Reading the interface between a small helical binder and thioredoxin

The target is thioredoxin 1 from Gammaproteobacteria, a member of a family of small proteins that reduce disulfide bonds. Its sequence is: MNATQFGFNPEYAEEAPTLDEINSLKGVAVLEFGAPWCGHCQASHDAVKETMQSYSDMAHIKVFDGKGKRLGRQFGVKLWPTLIVLKDGQEVSRIVRFTASDAVRKLLDTAI

The site is made mostly of loops, where tryptophans and other hydrophobic residues lie among positively charged lysines and arginines. Facing it is a 70-residue minibinder, which starts as: NEDEEFDEMMYDMHDMMDDIMGDLQGEDRILIFALYDAITAAYDGRNRRRALRYFRRFRRLRLRLRRARA

Predicted starting complex, target first:
């Protein structure tokens, strides 16, 4: 599936999964929207990296949400970065503009 | 309605930012990012009037940069 790595995903991918692919997911995944030029996205990088080390079996779908991109709007994303935890393709919770690994860990744990 | 209009402003802003990123240099880059930060902070704080004020400045600057590009 496009834009996906297990554990920490280091880069915003230009090609996103389709909404149907997302809706068909099984288990827990984290979906991230942002842009490489976004300062808040850059500031959140280490928190996500550190946390995902403890979630190495979790799919991390990391999507570029710039001009012409549709998936972020389908999830109502207005601020970057946005992390959305999914369970069986369904949104459980989200956080935006976070900086601490504790915030990321708390988010991911809502799906356990 | 007003909430939908406000959300559309945010989508438009992100499209505009991404569209001009390759051409931003010097003082223009500093000003554009300052306006972006002000708009997004105002959005996050639900301050419609402040967000619209900064968005108008952002849009004027973006139009100037687009003309210089064309």
């Amino acid at each position: 599936m496009n834009a996906t790595q297990f554990g920490f995903n280091p880069e915003y991918a230009e090609e996103a999964p389709t909404l149907d692919e997302i809706n068909s997911l099984k288990g827990v995944a984290v979906l991230e929207f942002g842009a490489p030029w976004c300062g808040h996205c850059q500031a959140s990088h280490d928190a996500v990296k550190e946390t995902m080390q403890s979630y190495s079996d979790m799919a991390h779908i990391k999507v570029f949400d710039g001009k012409g991109k549709r998936l972020g709007r389908q999830f109502g994303v207005k601020l970057w970065p946005t992390l959305i935890v999914l369970k069986d393709g369904q949104e459980v919770s989200r956080i935006v503009r976070f900086t601490a690994s504790d915030a990321v860990r708390k988010l991911l744990d809502t799906a356990i | 309605n007003e909430d939908e209009e406000f959300d559309e402003m945010m989508y438009d802003m992100h499209d505009m930012m991404d569209d001009i990123m390759g051409d931003l240099q010097g003082e223009d880059r500093i000003l554009i990012f300052a306006l972006y930060d002000a708009i997004t902070a105002a959005y996050d704080g639900r301050n419609r009037r402040r967000a619209l004020r900064y968005f108008r400045r952002f849009r004027r600057l973006r139009l100037r940069l687009r003309r210089a590009r064309a």

All the structures and outcomes here are model predictions, and none comes from an experiment.

The starting binder touches the target with its first and second helices. The first runs past the target's Trp37, Lys67, Arg73, Lys78 and Trp80, while the second meets Trp37, Lys78, Leu79 and Arg97. Each candidate is made from the running best, initially this design, and compared with it.

Candidate 1 changes the binder's aspartate 18 to glutamate and tyrosine 43 to arginine. With these substitutions, the complex is predicted to form far less readily. Asp18, on the first helix, hydrogen-bonds to the target's Trp37 and the backbone of Lys67, and Tyr43, on the second, rests against the target's Lys78 and Leu79. The variant has no reliable modelled position, but a longer acid may miss those bonds, and arginine may repel the lysine.

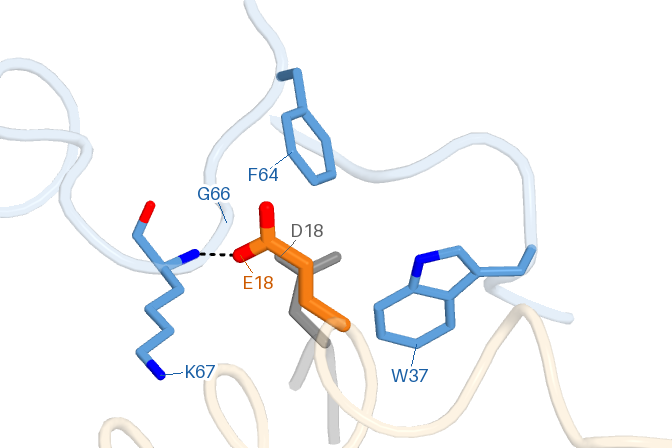
Aspartate 18 to glutamate, with the old side chain gray, the new one orange, and the target's Trp37, Phe64, Gly66 and Lys67 blue. Throughout, dashed lines are the polar contacts of just the one model drawn; only those that persist from model to model count as bonds in the text.

Candidate 2, tyrosine 11 to glutamine with aspartate 18 to proline, looks like a large step backward in the prediction. Tyr11, on the first helix, lies against the target's Arg73 and Lys78. The new contacts are uncertain, though glutamine offers less packing surface and proline tends to disrupt a helix.

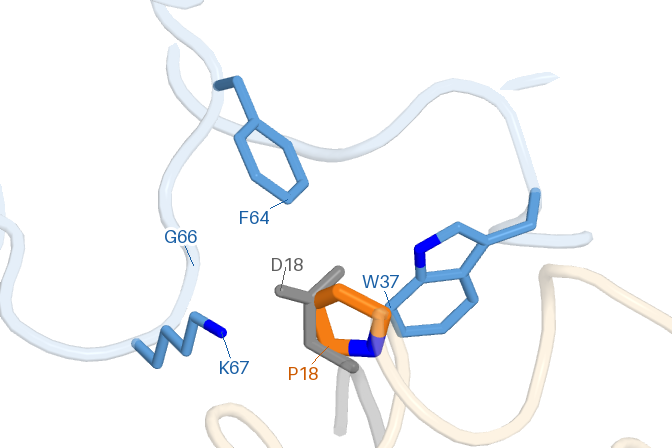
Aspartate 18 to proline, beside the target's Trp37, Phe64, Gly66 and Lys67.

Compared with the running best, candidate 3, carrying aspartate 7 to tyrosine and threonine 40 to aspartate, shows a large loss of predicted affinity. Asp7, early in the first helix, forms a salt bridge with the target's Lys78, and Thr40, on the second, touches the target's Leu79 and hydrogen-bonds to Arg97. No dependable pose emerges. Losing the bridge could be costly, as could putting a charge against leucine.

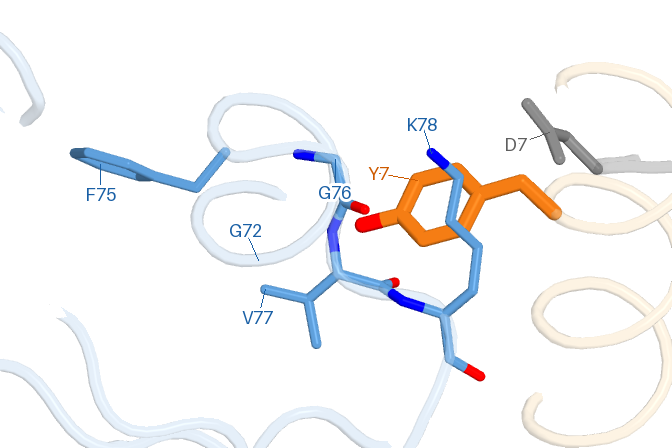
Aspartate 7 to tyrosine, overlaid on the earlier pose near the target's Gly76, Val77 and Lys78.

In candidate 4, changing histidine 14 to glutamate and tyrosine 43 to arginine is expected to hurt binding badly. His14, on the first helix, sits against the target's Trp80. Both substitutions trade a packing ring for a flexible charged chain, which may be why the binder cannot be placed with confidence.

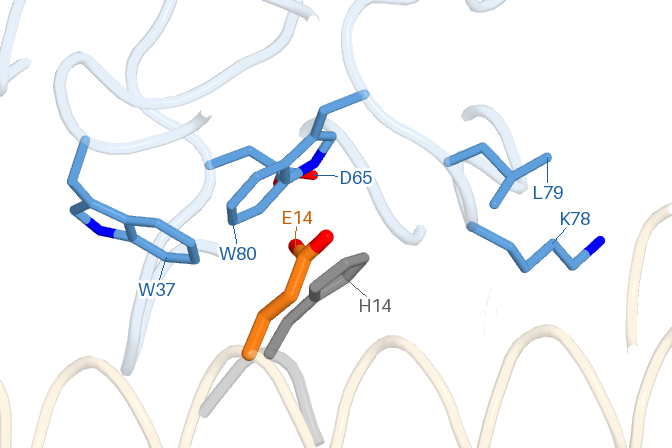
Histidine 14 to glutamate, overlaid on the earlier pose near the target's Asp65, Lys78 and Trp80.

Computed against the running best, candidate 5, histidine 14 to leucine with aspartate 18 to tyrosine, comes out strongly negative for binding. Its geometry is unresolved. Leucine may replace the histidine ring poorly against the target's Trp80, and tyrosine may be too bulky for the space by the target's Phe64 and Gly66.

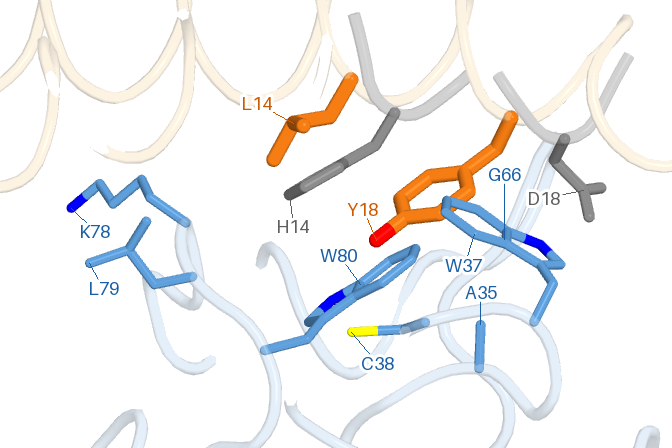
Histidine 14 to leucine and aspartate 18 to tyrosine, overlaid on the earlier pose near the target's Trp37, Gly66 and Trp80.

If the binder takes methionine 10 to tyrosine and aspartate 44 to isoleucine, as in candidate 6, the complex is predicted to form much less readily. Met10, on the first helix, touches the target's Lys78, and Asp44, on the second, touches its Leu79. Isoleucine might seem a natural partner for leucine, but there is no trustworthy pose to explain the result.

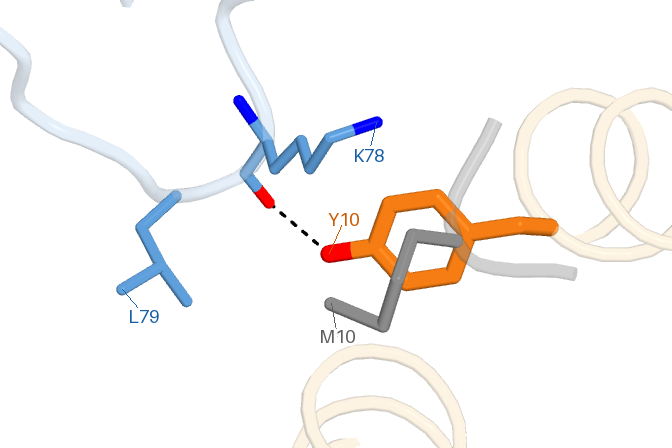
Methionine 10 to tyrosine, beside the target's Lys78 and Leu79.

Candidate 7, histidine 14 to tyrosine with threonine 40 to tryptophan, looks like a major setback as modelled. Both side chains grow, one by the target's Trp80 and the other by its Leu79 and Arg97. Crowding and the loss of threonine's hydrogen bond are plausible causes, although the new contacts cannot be read reliably.

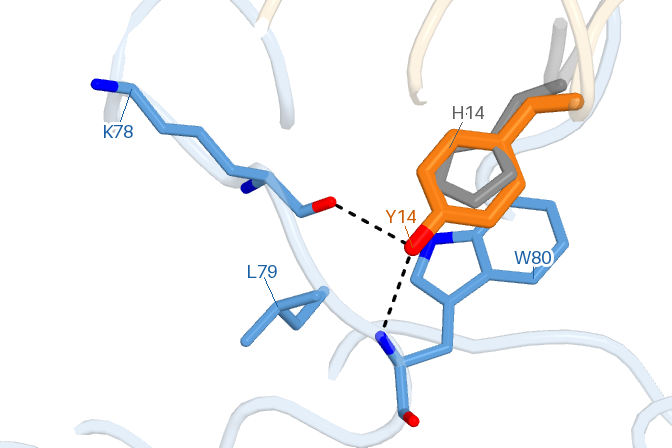
Histidine 14 to tyrosine, beside the target's Lys78, Leu79 and Trp80.

Next to the running best, candidate 8, with aspartate 15 to asparagine and methionine 21 to tryptophan, shows about the same predicted affinity. Both sit on the first helix. Asn15 still touches the target's Lys67 but gives up the salt bridge to Arg73, while Trp21 meets the target's Trp37 as methionine does. Elsewhere, the target's Arg97 gains a salt bridge with the binder's Asp44 and loses its packing against Thr40. These shifts may cancel out, and the starting design remains the running best.

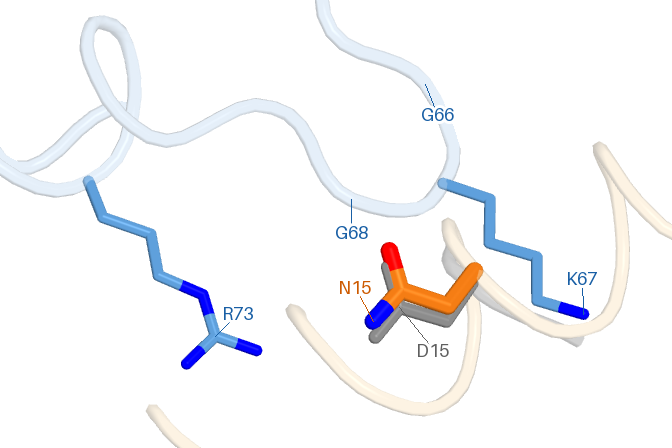
Aspartate 15 to asparagine, near the target's Lys67 and Arg73.

In candidate 9, changing aspartate 18 to methionine and aspartate 44 to glutamine is predicted to help binding. Met18 gives up aspartate's hydrogen bonds but packs against the target's Trp37 as well as Phe64, Gly66 and Lys67. A flexible hydrophobic chain may suit this aromatic patch in a way that glutamate, proline and tyrosine do not. Gln44 keeps contact with the target's Leu79 and also reaches Arg97. Meanwhile, the binder's Asp15 gains a salt bridge to the target's Arg70, and both it and Asp19 stop packing against the target's Lys67. Neither substitution can take sole credit, and both enter the new running best.

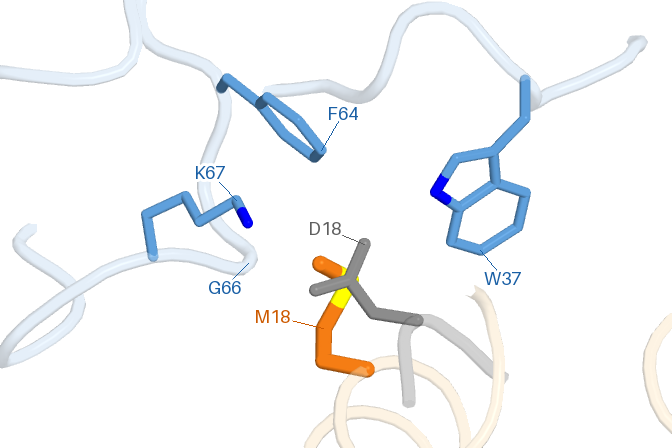
Aspartate 18 to methionine, beside the target's Trp37, Phe64, Gly66 and Lys67.

For candidate 10, glutamate 8 to alanine with alanine 41 to leucine, the computed outcome is negative for binding. In the running best, Glu8 on the first helix forms a salt bridge with the target's Arg73, whereas alanine makes no lasting contact. Leu41, on the second helix, only grazes the target's Arg97, just like the alanine it replaces. The bridge from Asp15 to the target's Arg70 also goes. New contacts from Tyr11 to the target's Arg73 and from Met18 to its Trp80 apparently do not compensate.

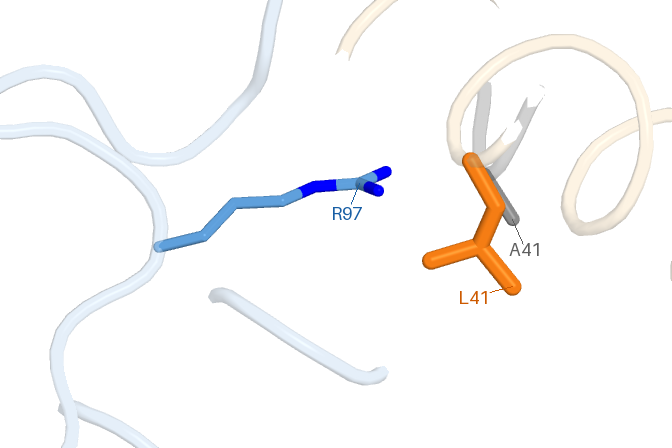
Alanine 41 to leucine, near the target's Arg97.

If the binder takes tyrosine 11 to tryptophan and tyrosine 43 to phenylalanine, as in candidate 11, the complex is expected to form far less readily. Both tyrosines lean on the target's Lys78, and Tyr11 now also has a backbone hydrogen bond with the target's Arg70. The variant finds no convincing position, which suggests that aromatic character alone is insufficient at one or both sites.

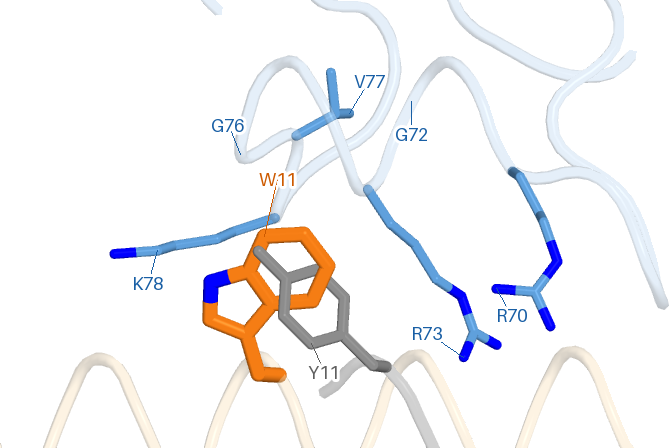
Tyrosine 11 to tryptophan, near the target's Arg70, Arg73 and Lys78.

Candidate 12, methionine 10 to isoleucine with glutamine 44 to glutamate, looks like a step backward in the model. Ile10 still touches the target's Lys78, and Glu44 stays against its Leu79 while forming a salt bridge with Arg97. The binder's Tyr11 gains a backbone hydrogen bond with the target's Arg73, but Asp15 loses its bridge to the target's Arg70. That loss or isoleucine's branched shape may outweigh the gains.

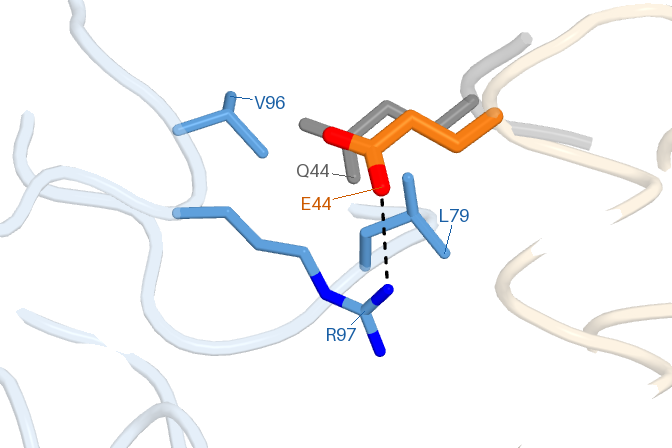
Glutamine 44 to glutamate, beside the target's Leu79, Val96 and Arg97.

Relative to the running best, candidate 13, carrying tyrosine 11 to glutamine and tyrosine 43 to glutamate, shows a steep drop in predicted affinity. Its placement is uncertain, but removing both rings presumably takes away the broad surfaces that lie along the target's Arg73, Lys78 and Leu79.

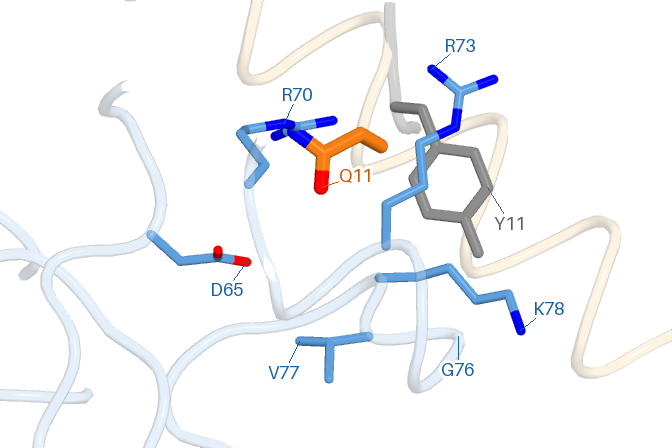
Tyrosine 11 to glutamine, overlaid on the earlier pose near the target's Arg70, Arg73 and Lys78.

In candidate 14, changing the binder's phenylalanine 6 to methionine and alanine 70 to glutamine is predicted to help binding. Position 6 lies in the first helix and position 70 at the chain's end. Neither holds a contact with the target before or after, so the contacts do not explain the gain. Both substitutions join the running best.

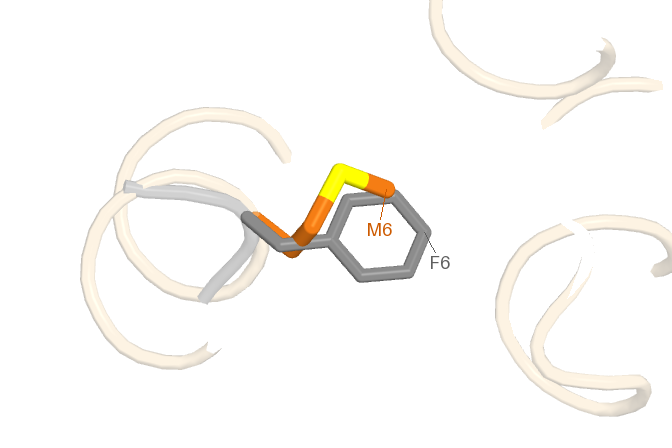
Phenylalanine 6 to methionine, with no target residue close enough to draw.

Computed against this running best, candidate 15, histidine 14 to glutamate with glutamine 44 to glutamate, is strongly negative for binding. Glu14 still touches the target's Trp80 but brings a negative charge close to its Asp65. Glu44 keeps the target's Leu79 and again bridges to Arg97, while the binder's Met10 loses contact with the target's Lys78. Repulsion at position 14 is a reasonable suspect, though neither substitution is tested alone.

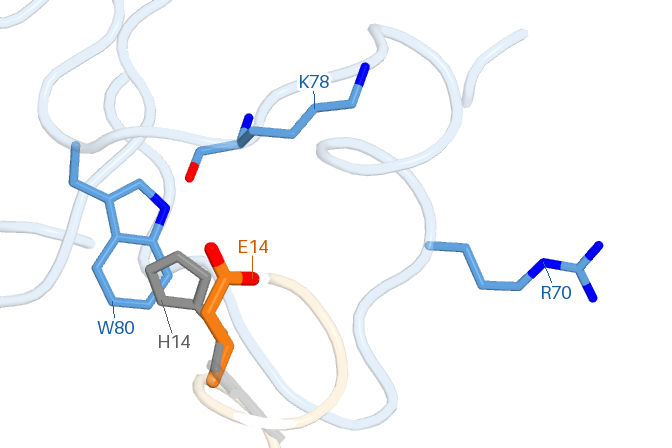
Histidine 14 to glutamate, near the target's Arg70, Lys78 and Trp80.

With tyrosine 11 to glutamine and phenylalanine 33 to tyrosine, candidate 16 is predicted to form the complex much less readily. Phe33, on the second helix, rests on the target's Trp37, where an added hydroxyl may fit poorly. There is no reliable structure to check, but every candidate that replaces Tyr11 fares very badly, hinting that its packing and hydrogen bond matter.

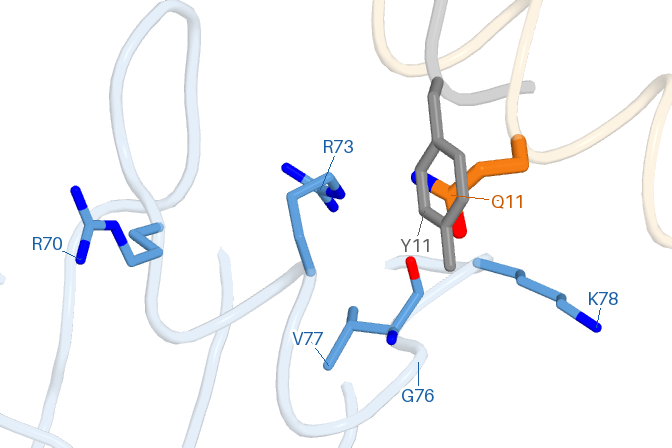
Tyrosine 11 to glutamine, near the target's Arg70, Arg73 and Lys78.

The best design overall is candidate 14, which combines phenylalanine 6 to methionine, aspartate 18 to methionine, aspartate 44 to glutamine and alanine 70 to glutamine. It ranks far above the start in the predictions, with a confidently modelled interface. Its sequence is: NEDEEMDEMMYDMHDMMMDIMGDLQGEDRILIFALYDAITAAYQGRNRRRALRYFRRFRRLRLRLRRARQ

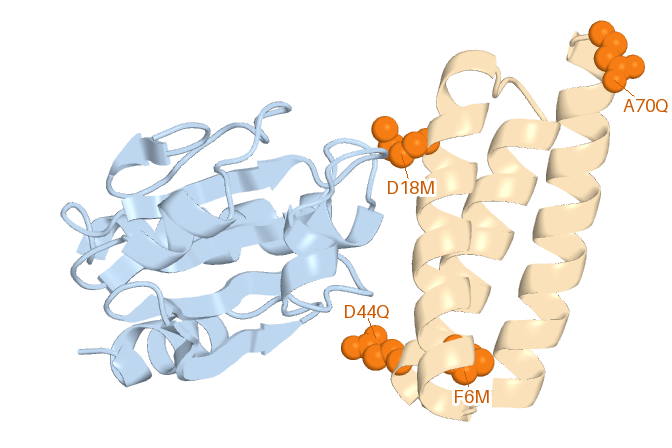
The whole final complex, with the target pale blue, the binder pale orange and the side chains that differ from the start as orange spheres.

Against this target, the predictions favor a hydrophobic cluster around its Trp37, supplied by the binder's Met17, Met18, Met21, Phe33 and Tyr36, with a flexible, uncharged chain at position 18. They favor keeping the binder's Met10, Tyr11 and Tyr43 around the target's Lys78, and His14 against the target's Trp80. Near the target's Leu79 and Arg97, the preferred design has neutral polar residues, Thr40 and Gln44. Acids at binder positions 7, 8 and 15 pair with the target's Lys78, Arg73 and Arg70, respectively.

The predictions disfavor replacing either of those tyrosines, placing an acid at position 14, putting proline or a bulky ring at 18, and giving position 40 a large or charged side chain. Because the substitutions come in pairs, each of these preferences is an inference.